Designing an antibody Fv against a putative bacterial pterin-4-alpha-carbinolamine dehydratase

The target, a putative pterin-4-alpha-carbinolamine dehydratase: MPETLNPQQFNDLDNWDVDEKGQKISRSFKFKDFKEAWAFMSKCADYAEKMDHHPEWSNVYNKVEVTLTTHDAGGLTQKDLHLAQAMNSFSG

The starting Fv: VH: QVQLQQSGPDVVRPGVSVKISCKGSGYDITNNEMHWVKQSHAKSLEWIGVIIAYIDKIKYNQKFKGKAAITVDKSSSTAYLELARLTSEDSAIYYCASLDISLFEYYWGQGTSVTVSS VL: DIVLTQSPATLSVTPGDSVSLSCRASQTVSVSLHWYQQKSHESPRLLIKYASTLASGIPSRFSGSGSGTDFTLSINSVETEDFGMYFCQQSSKWPLTFGAGTKLELK

Modelled complex:
Amino acid sequence: MPETLNPQQFNDLDNWDVDEKGQKISRSFKFKDFKEAWAFMSKCADYAEKMDHHPEWSNVYNKVEVTLTTHDAGGLTQKDLHLAQAMNSFSG
Amino acid sequence: QVQLQQSGPDVVRPGVSVKISCKGSGYDITNNEMHWVKQSHAKSLEWIGVIIAYIDKIKYNQKFKGKAAITVDKSSSTAYLELARLTSEDSAIYYCASLDISLFEYYWGQGTSVTVSS
Amino acid sequence: DIVLTQSPATLSVTPGDSVSLSCRASQTVSVSLHWYQQKSHESPRLLIKYASTLASGIPSRFSGSGSGTDFTLSINSVETEDFGMYFCQQSSKWPLTFGAGTKLELK
């Protein structure tokens, strides 16, 4: 399962940054208020649970900081790509 | 093994609506994403939309807003596609496709033919 | 909407030939490009997911490559059961979109 993807394949992913080692991607999301940020996080949590793939993340008021990586693979996989794209879709 | 059984073919007149069913057997289809796809004559596949019941999300292709309505009934493990105000351009085969996002595997129904004739 | 352009429209081959089918996206889809086979009177069948990963139960004579906007499905030594339609589909952004397909047929 945990075949890593070339980190450069994530460079065109809208609003996500690849870290210096090419092992993680991260994005900051900003919402109108805490309730909207929490609603976003709640949807993402349920989706992540169905994927069996979970983010490293934090929330302060209307901001959600997200980092994705596949620990078992030691880098980025198709699950990181899929979850990032889903989070982009859910934030709009 | 997930299997999706769609309702049988419909021949209908212009202006009416049709409701296509897609039933999962041995599995609660609301645990997966349910996609609907239209296949017109020739080589045309068009995504109609998706329902992701476990996050209360429905997304339509803008082309099908006002034409299509996607719903699910959890108690019967059945998804529905309703098509309104049918015209001849709605004649097509309609597929449901269940996506298991943990495995990224699609399970397709057998397709439902809709023919709109005067 | 992301447009996927497949070429050629039709490939006429003899069993045993090796072939490549092209799919080009109007904007980058990263590796979120999937390939389907559809035989006459059947539902689509997923062959390749995420550009290059073989779907469950698919023979190893099928392979995929590419990223960004330019993708290839390869069939090494075509078998008679392989004739039919091949579609690419992107999942990078909603709405999901498909190519118009390549027909693989007996020469």
């Amino acid at each position: 399962m945990p075949e890593t993807l070339n980190p450069q394949q994530f460079n065109d992913l809208d609003n996500w940054d690849v870290d210096e080692k090419g092992q993680k991607i991260s994005r900051s999301f900003k919402f109108k208020d805490f309730k909207e940020a929490w609603a976003f996080m709640s949807k993402c949590a349920d989706y992540a649970e169905k994927m069996d793939h979970h983010p490293e993340w934090s929330n302060v008021y209307n901001k959600v900081e997200v980092t994705l990586t596949t620990h078992d693979a030691g880098g980025l996989t198709q699950k990181d790509l899929h979850l990032a794209q889903a989070m982009n879709s859910f934030s709009g | 093994q997930v299997q999706l059984q769609q309702s049988g073919p419909d021949v209908v007149r212009p202006g009416v609506s049709v409701k296509i069913s897609c039933k999962g057997s041995g599995y609660d289809i609301t645990n997966n994403e349910m996609h609907w796809v239209k296949q017109s004559h020739a080589k045309s596949l068009e995504w109609i939309g998706v329902i992701i019941a476990y996050i209360d999300k429905i997304k339509y292709n803008q082309k099908f807003k006002g034409k299509a309505a996607i719903t699910v009934d959890k108690s019967s493990s059945t998804a529905y596609l309703e098509l309104a105000r049918l015209t001849s351009e709605d004649s097509a085969i309609y597929y449901c496709a269940s996506l298991d996002i943990s495995l990224f595997e699609y399970y397709w129904g057998q397709g439902t033919s809709v023919t709109v004739s005067s | 909407d992301i447009v996927l352009t497949q070429s050629p429209a039709t490939l006429s081959v003899t069993p045993g030939d090796s072939v490549s089918l092209s799919c080009r996206a109007s904007q980058t889809v990263s590796v979120s490009l999937h390939w389907y086979q559809q035989k006459s009177h059947e539902s689509p069948r997923l062959l390749i997911k995420y550009a290059s990963t073989l779907a469950s139960g698919i023979p190893s004579r099928f392979s995929g490559s590419g990223s960004g906007t330019d993708f290839t499905l390869s069939i090494n030594s075509v078998e008679t059961e392989d004739f039919g339609m091949y579609f690419c589909q992107q999942s990078s952004k909603w709405p999901l979109t498909f190519g118009a397909g390549t027909k693989l047929e007996l020469k």

Antibody residues are marked HC (heavy chain) or LC (light chain) and numbered sequentially along each chain; unmarked residues are the target's. The site is mostly helical. At the start, the heavy chain covers K43, D46, Y47, K50, M51 and F90, while the light chain meets L5, Q9, D12, D14 and the helix running from Q78 to S89.

Every structure and binding outcome here is a model's prediction, and none comes from an experiment. Each candidate is made from the running best, initially the starting Fv, and compared with it.

1. What follows from HC E33->M / HC Y54->W / HC I55->Q / LC S30->H? The glutamate hydrogen-bonds to Y47, the tyrosine lies against D46, Y47 and K50, the isoleucine meets K43 and F90, and the serine touches L81 and bonds to the Q9 backbone. This candidate scores far below the start. The model cannot place it reliably, so no contact explains the loss.

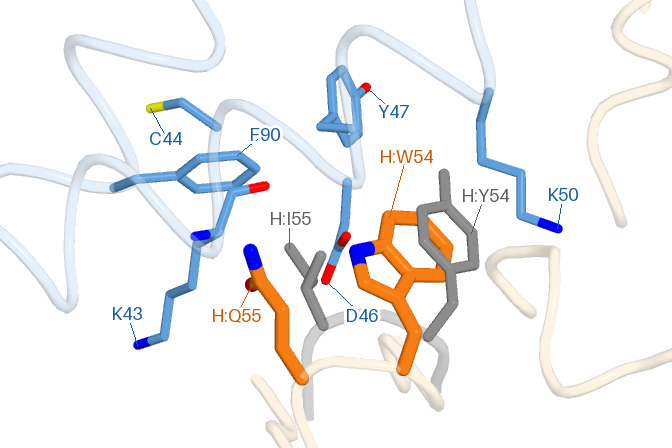
HC Y54->W / HC I55->Q are overlaid on the earlier pose near K43, Y47, K50 and F90, with old side chains gray, new ones orange and target residues blue. Only one of the repeated predictions is pictured each time, with dashes for its possible hydrogen bonds; the discussion ignores those that don't recur across predictions.

2. HC F104 grazes H82, while LC Y50 hydrogen-bonds to it and rests on Q78 and L81. How does HC F104->W / LC Y50->K fare? The calculation strongly disfavors it and finds no trustworthy binding position. Losing the tyrosine ring may be costly, as may the tryptophan's bulk.

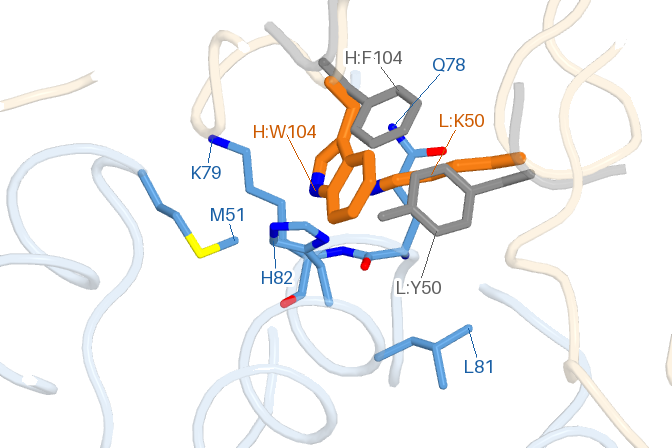
LC Y50->K / HC F104->W are overlaid on the earlier pose near Q78, L81 and H82.

3. What about HC I101->V / LC K93->E, where the isoleucine sits on Y47, K50 and M51 and the lysine forms a salt bridge with D14? The pair is expected to help and is carried forward. Valine keeps those contacts and adds H82, while the glutamate has no stable partner. HC N31 now leans on K50, and the HC S102 backbone bonds to K79, so a smaller side chain may let CDR-H3 settle closer.

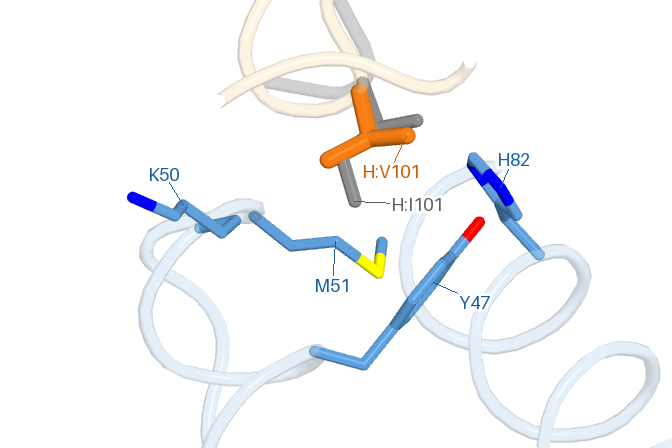
HC I101->V is shown with Y47, K50, M51 and H82.

4. With HC E33 bonded to and resting on Y47, and HC I55 against K43 and F90, what does HC E33->D / HC I55->P do? It is inferior by the score. The Fv sits differently, with proline on K79, and the shorter aspartate keeps the Y47 bond but loses the packing. Either substitution could have unsettled the original arrangement.

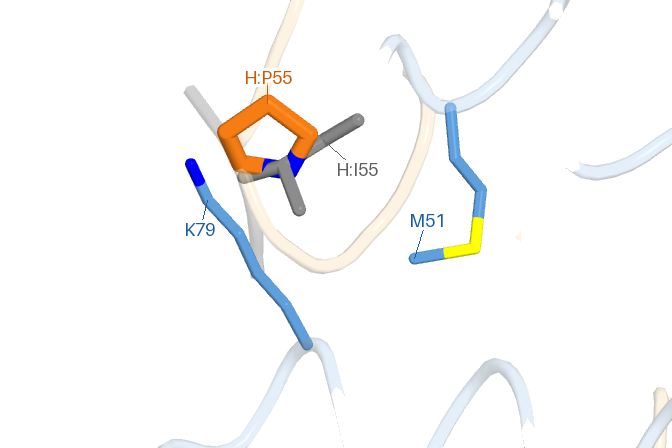
HC I55->P appears near M51 and K79, with the old binder overlaid on the new pose.

5. How do two aromatic rings fare in HC N31->F / HC I55->F, replacing a hydrogen bond to K50 and a contact with K43 and F90? This candidate is expected to be a much weaker binder. In a changed pose, HC F55 lies on M51, Q78, K79 and H82, and HC F31 only brushes the target. The rings may not fit their original sites.

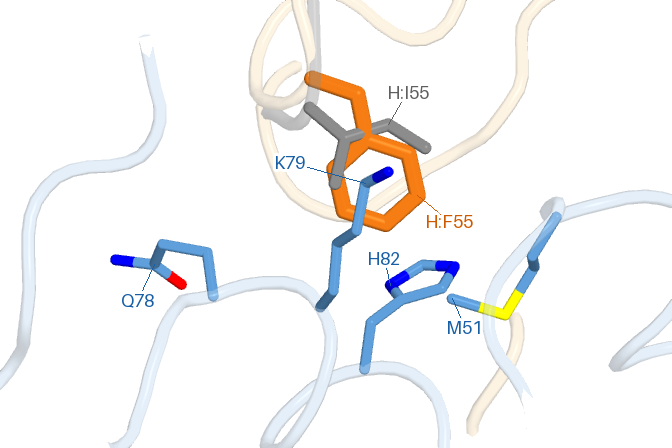
HC I55->F appears near M51, Q78, K79 and H82, with the old binder overlaid on the new pose.

6. What comes of HC Y54->W / HC I55->D / LC S32->V / LC Y50->S? The heavy pair covers K43, D46, Y47, K50 and F90, the serine bonds to Q85, and LC Y50 rests on Q78 and L81. The result scores far below the running best. The Fv reorients, taking tryptophan to H82 and valine to D46, plausibly because both chains give up useful packing.

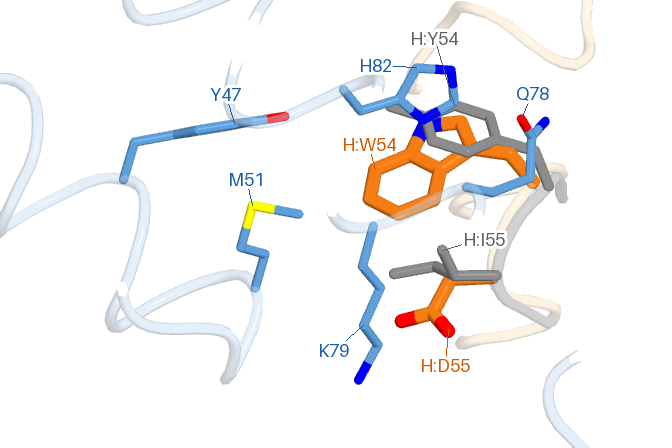
HC Y54->W / HC I55->D appear near K79 and H82, with the old binder overlaid on the new pose.

7. LC S30 bonds to the Q9 backbone, and LC T53 skims Q78. What is the effect of LC S30->A / LC T53->V? The score is essentially unchanged, and the running best stays. Alanine rests on L81 and valine still skims Q78, suggesting that the serine's hydrogen bond is dispensable.

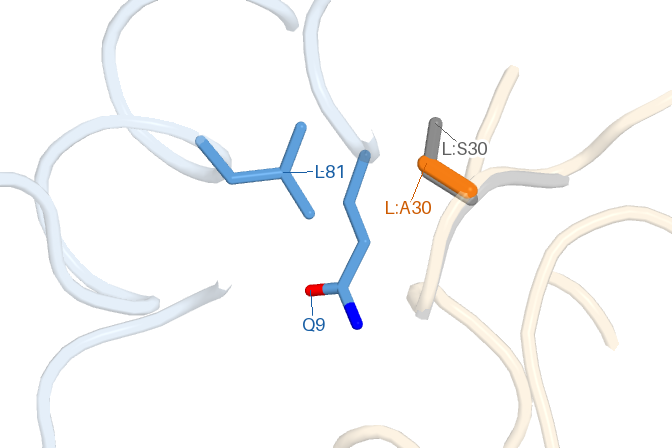
LC S30->A is shown with Q9 and L81.

8. What happens with HC K57->F / HC F104->L, given that the lysine hardly reaches S89 and the phenylalanine rests on H82? The calculation favors this candidate, which becomes the running best. HC F57 meets F90, and HC L104 contacts Q78, K79 and H82, though HC V101 leaves H82. Both the new aromatic contact and a better-fitting leucine could contribute.

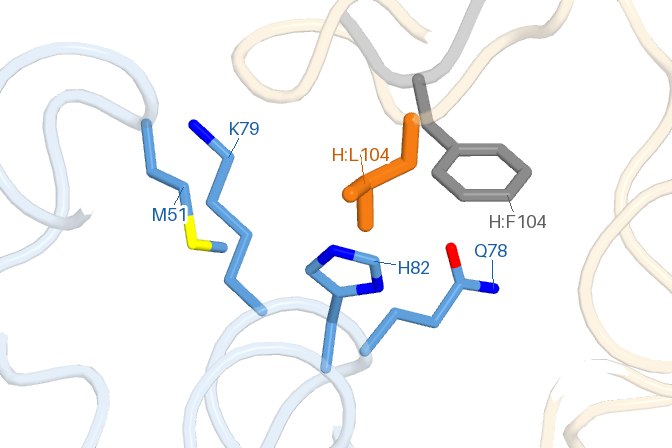
HC F104->L is shown with M51, Q78, K79 and H82.

9. Two CDR-L1 serines hydrogen-bond to the Q9 backbone and to Q85. Does replacing them through LC S30->A / LC S32->Y matter? It is expected to hurt. Alanine touches D12, and tyrosine spreads over L13, L81 and Q85 and bonds to the L81 backbone, but LC V31 loses L5. Since the alanine is tolerated in candidate 7, the bulky tyrosine is the likelier cause despite its added contacts.

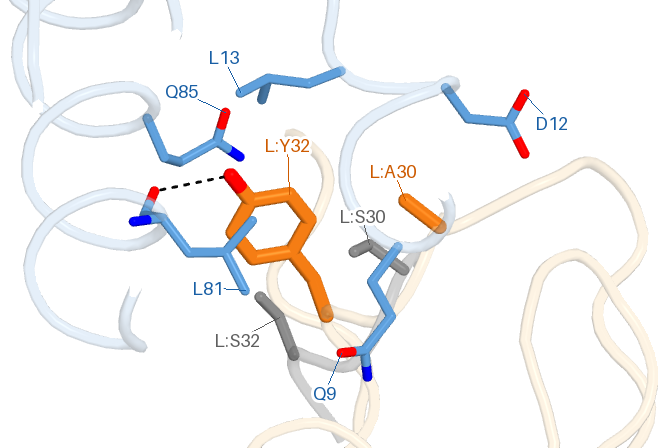
LC S32->Y / LC S30->A are shown with Q9, D12, L13, L81 and Q85.

10. How does HC E33->I / HC Y54->W compare, when both old residues touch Y47 and the tyrosine also covers D46 and K50? It is far inferior by the score. Tryptophan keeps the tyrosine's contacts and bonds to the D46 backbone, but isoleucine cannot hydrogen-bond to Y47. HC V101 also loses Y47, and HC S102 loses M51. The missing bond or crowding by the larger ring may be responsible.

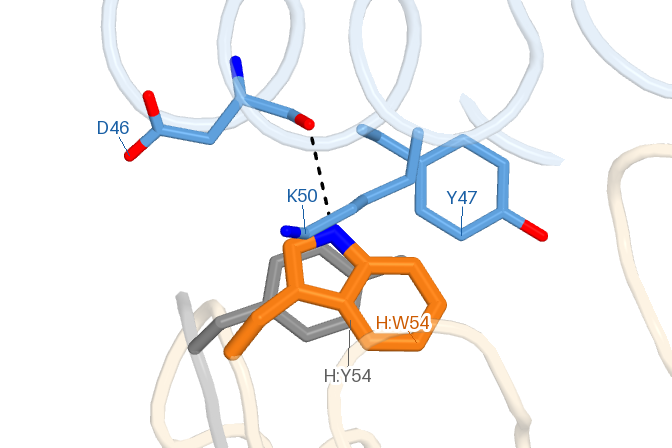
HC Y54->W is shown with D46, Y47 and K50.

11. What results from HC S102->N / HC L104->Q / LC S30->A / LC Y50->S? HC S102 contacts M51 and K79, LC S30 bonds to Q9, and the leucine and tyrosine together cover Q78, K79, L81 and H82. The calculation heavily disfavors the combination. The pose shifts, and although asparagine bonds to K79, glutamine only grazes Q78 and LC S50 has no lasting contact. Stripping nonpolar cover from this helix probably costs the most.

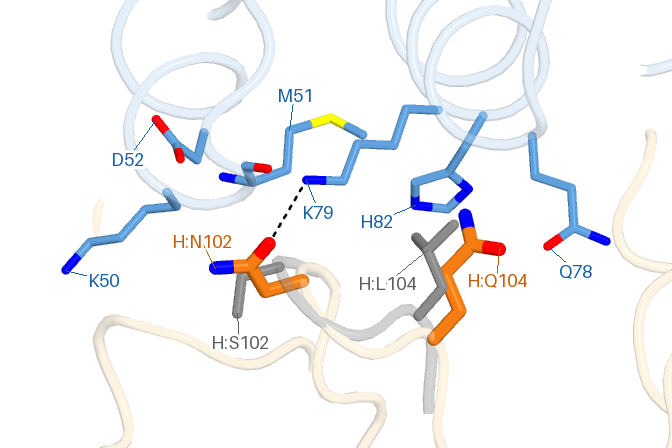
HC L104->Q / HC S102->N are shown with M51, Q78, K79 and H82.

12. HC S102 meets M51 and K79, LC V31 covers L5 and Q9, LC T53 bonds to Q78, and LC S92 brushes Q85. Where does HC S102->D / LC V31->T / LC T53->L / LC S92->Y land? It scores below the running best. Aspartate gains a salt bridge with K79 but sits near the like-charged D52. That repulsion, with the lost L5 contact and Q78 bond, may outweigh both the bridge and the tyrosine's new bond to the D12 backbone.

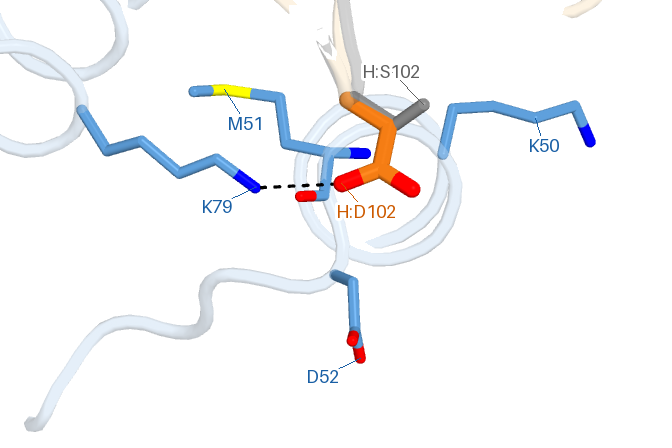
HC S102->D is shown with M51, D52 and K79.

13. What does HC F57->Y / LC T28->A change, with the phenylalanine on F90 and the threonine bonded to D12? The two designs score about level, so neither substitution is kept. Tyrosine still meets F90, alanine touches D12 without the bond, and LC W94 gains a bond to S89. Either ring seems to suit F90.

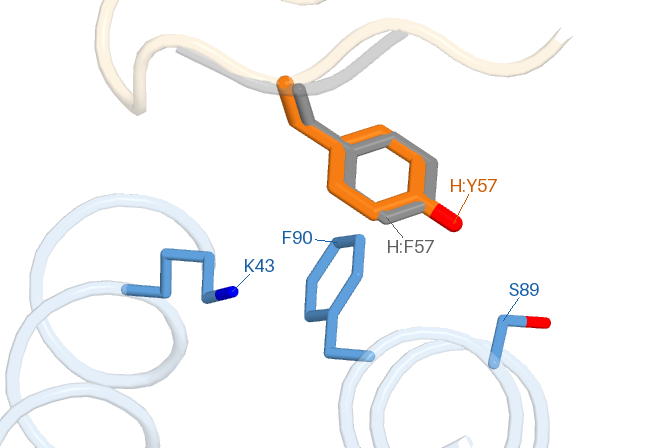
HC F57->Y is shown with K43, S89 and F90.

14. How about HC I52->L / HC L99->I / LC T28->R / LC Y50->K? In order, the old residues touch F90, graze H82, bond to D12, and span Q78, L81 and H82. A much weaker binder is expected. Leucine adds Y47 and arginine forms a salt bridge with D12, but lysine retains only Q78. As in candidate 2, losing LC Y50 is a plausible cause.

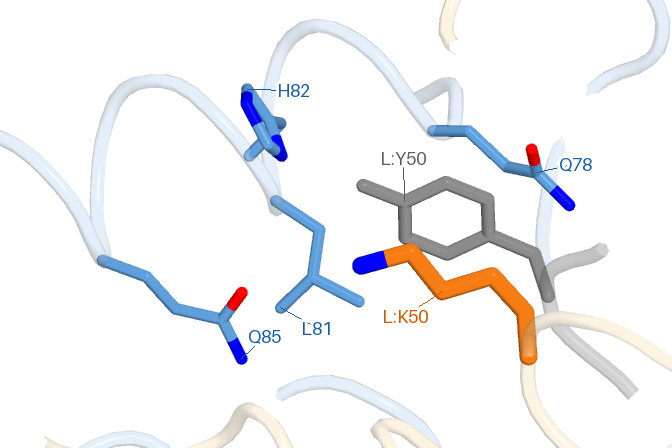
LC Y50->K is shown with Q78, L81, H82 and Q85.

15. HC Y54 lies across D46, Y47 and K50, while LC E93 has no settled partner. What does HC Y54->I / LC E93->R bring? The calculation finds little difference, and the running best stands. Isoleucine keeps only K50, HC I52 picks up Y47, and arginine pairs with D14. The ring appears replaceable, though gains and losses may be cancelling.

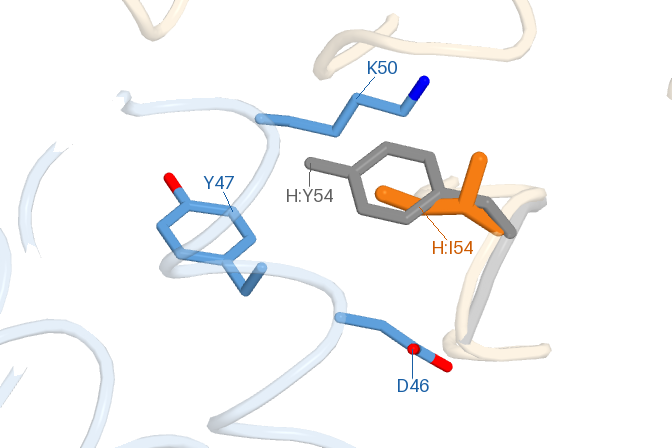
HC Y54->I is shown with D46, Y47 and K50.

16. What is the outcome of HC F57->K / HC V101->I / HC L104->E / LC V31->T? The phenylalanine meets F90, HC V101 covers Y47, K50 and M51, the leucine covers Q78, K79 and H82, and LC V31 touches L5 and Q9. The set is expected to hurt greatly. The Fv docks another way, with isoleucine and glutamate both at S89 and F90. Two substitutions merely restore starting residues, so burying a charge at HC 104 is a reasonable suspect.

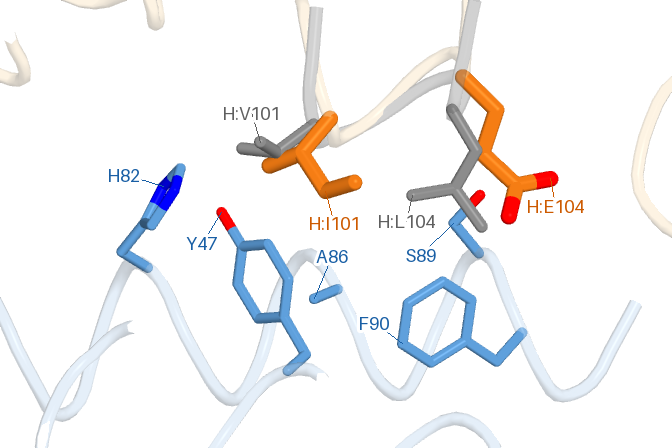
HC V101->I / HC L104->E appear near Y47, H82, S89 and F90, with the old binder overlaid on the new pose.

17. How does HC Y54->H / HC S102->L / HC L104->Y / LC S92->T perform? The tyrosine covers D46, Y47 and K50, the CDR-H3 pair contacts M51, Q78, K79 and H82, and LC S92 skims Q85. It scores far below the running best. Histidine loses Y47, HC L102 lacks the backbone bond to K79, and HC Y104 keeps only H82, which no longer bonds to LC Y50. Larger side chains may crowd this part of CDR-H3.

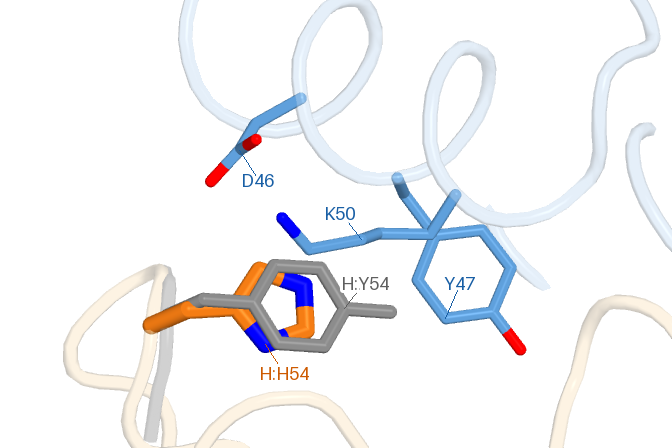
HC Y54->H is shown with D46, Y47 and K50.

18. What do HC N31->K / HC Y54->L / HC S102->T / LC W94->Y do together? The asparagine bonds to K50, the tyrosine covers D46, Y47 and K50, the serine meets M51 and K79, and the tryptophan rests on S89. This candidate is superior by the score and is kept. Threonine preserves the K79 bond and adds one to the K50 backbone. Lysine touches K50 without bonding, leucine keeps only D46, and LC Y94 grazes S89, while HC I52 gains Y47 and HC F57 gains S89. The threonine's bond and closer CDR-H2 packing may explain the gain, but no substitution is isolated.

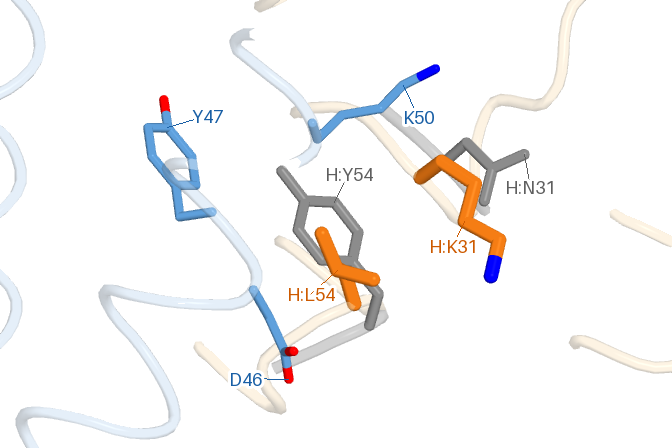
HC Y54->L / HC N31->K are shown with D46, Y47 and K50.

Candidate 18 is the overall best and scores far above the start. It carries HC N31->K / HC Y54->L / HC K57->F / HC I101->V / HC S102->T / HC F104->L / LC K93->E / LC W94->Y.

Its sequence: VH: QVQLQQSGPDVVRPGVSVKISCKGSGYDITKNEMHWVKQSHAKSLEWIGVIIALIDFIKYNQKFKGKAAITVDKSSSTAYLELARLTSEDSAIYYCASLDVTLLEYYWGQGTSVTVSS VL: DIVLTQSPATLSVTPGDSVSLSCRASQTVSVSLHWYQQKSHESPRLLIKYASTLASGIPSRFSGSGSGTDFTLSINSVETEDFGMYFCQQSSEYPLTFGAGTKLELK

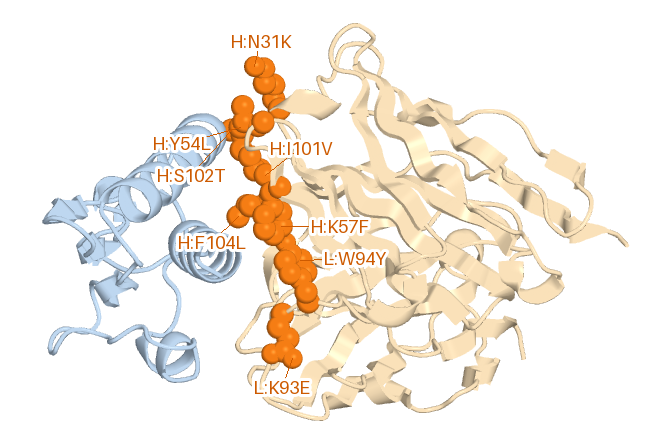
The whole final complex shows the target in pale blue and the binder in pale orange, with side chains that differ from the start as orange spheres.

What does this target want from a binder? The predictions favor nonpolar cover over Y47 and F90, supplied by HC I52, HC I55 and an aromatic ring at HC 57, together with HC E33 hydrogen-bonded to Y47. In CDR-H3 they favor modest side chains: valine at HC 101 against Y47, K50 and M51, a small hydroxyl residue at HC 102 between K50 and K79, and leucine at HC 104 against Q78, K79 and H82. On the light chain they favor LC Y50 across Q78, L81 and H82, LC V31 by L5 and Q9, and the small LC S32 bonded to Q85. HC 54 accepts an aliphatic residue, and LC 28, LC 30 and LC 93 appear more forgiving.

The predictions disfavor every candidate that replaces HC E33, HC I55 or LC Y50, puts tryptophan at HC 54, introduces a polar or larger residue at HC 104, or sets an acid beside D52. Because substitutions always come in groups, these preferences are inferences. Across them, a new salt bridge is no guarantee of stronger predicted binding, and the favored designs refine the fit while keeping the pose.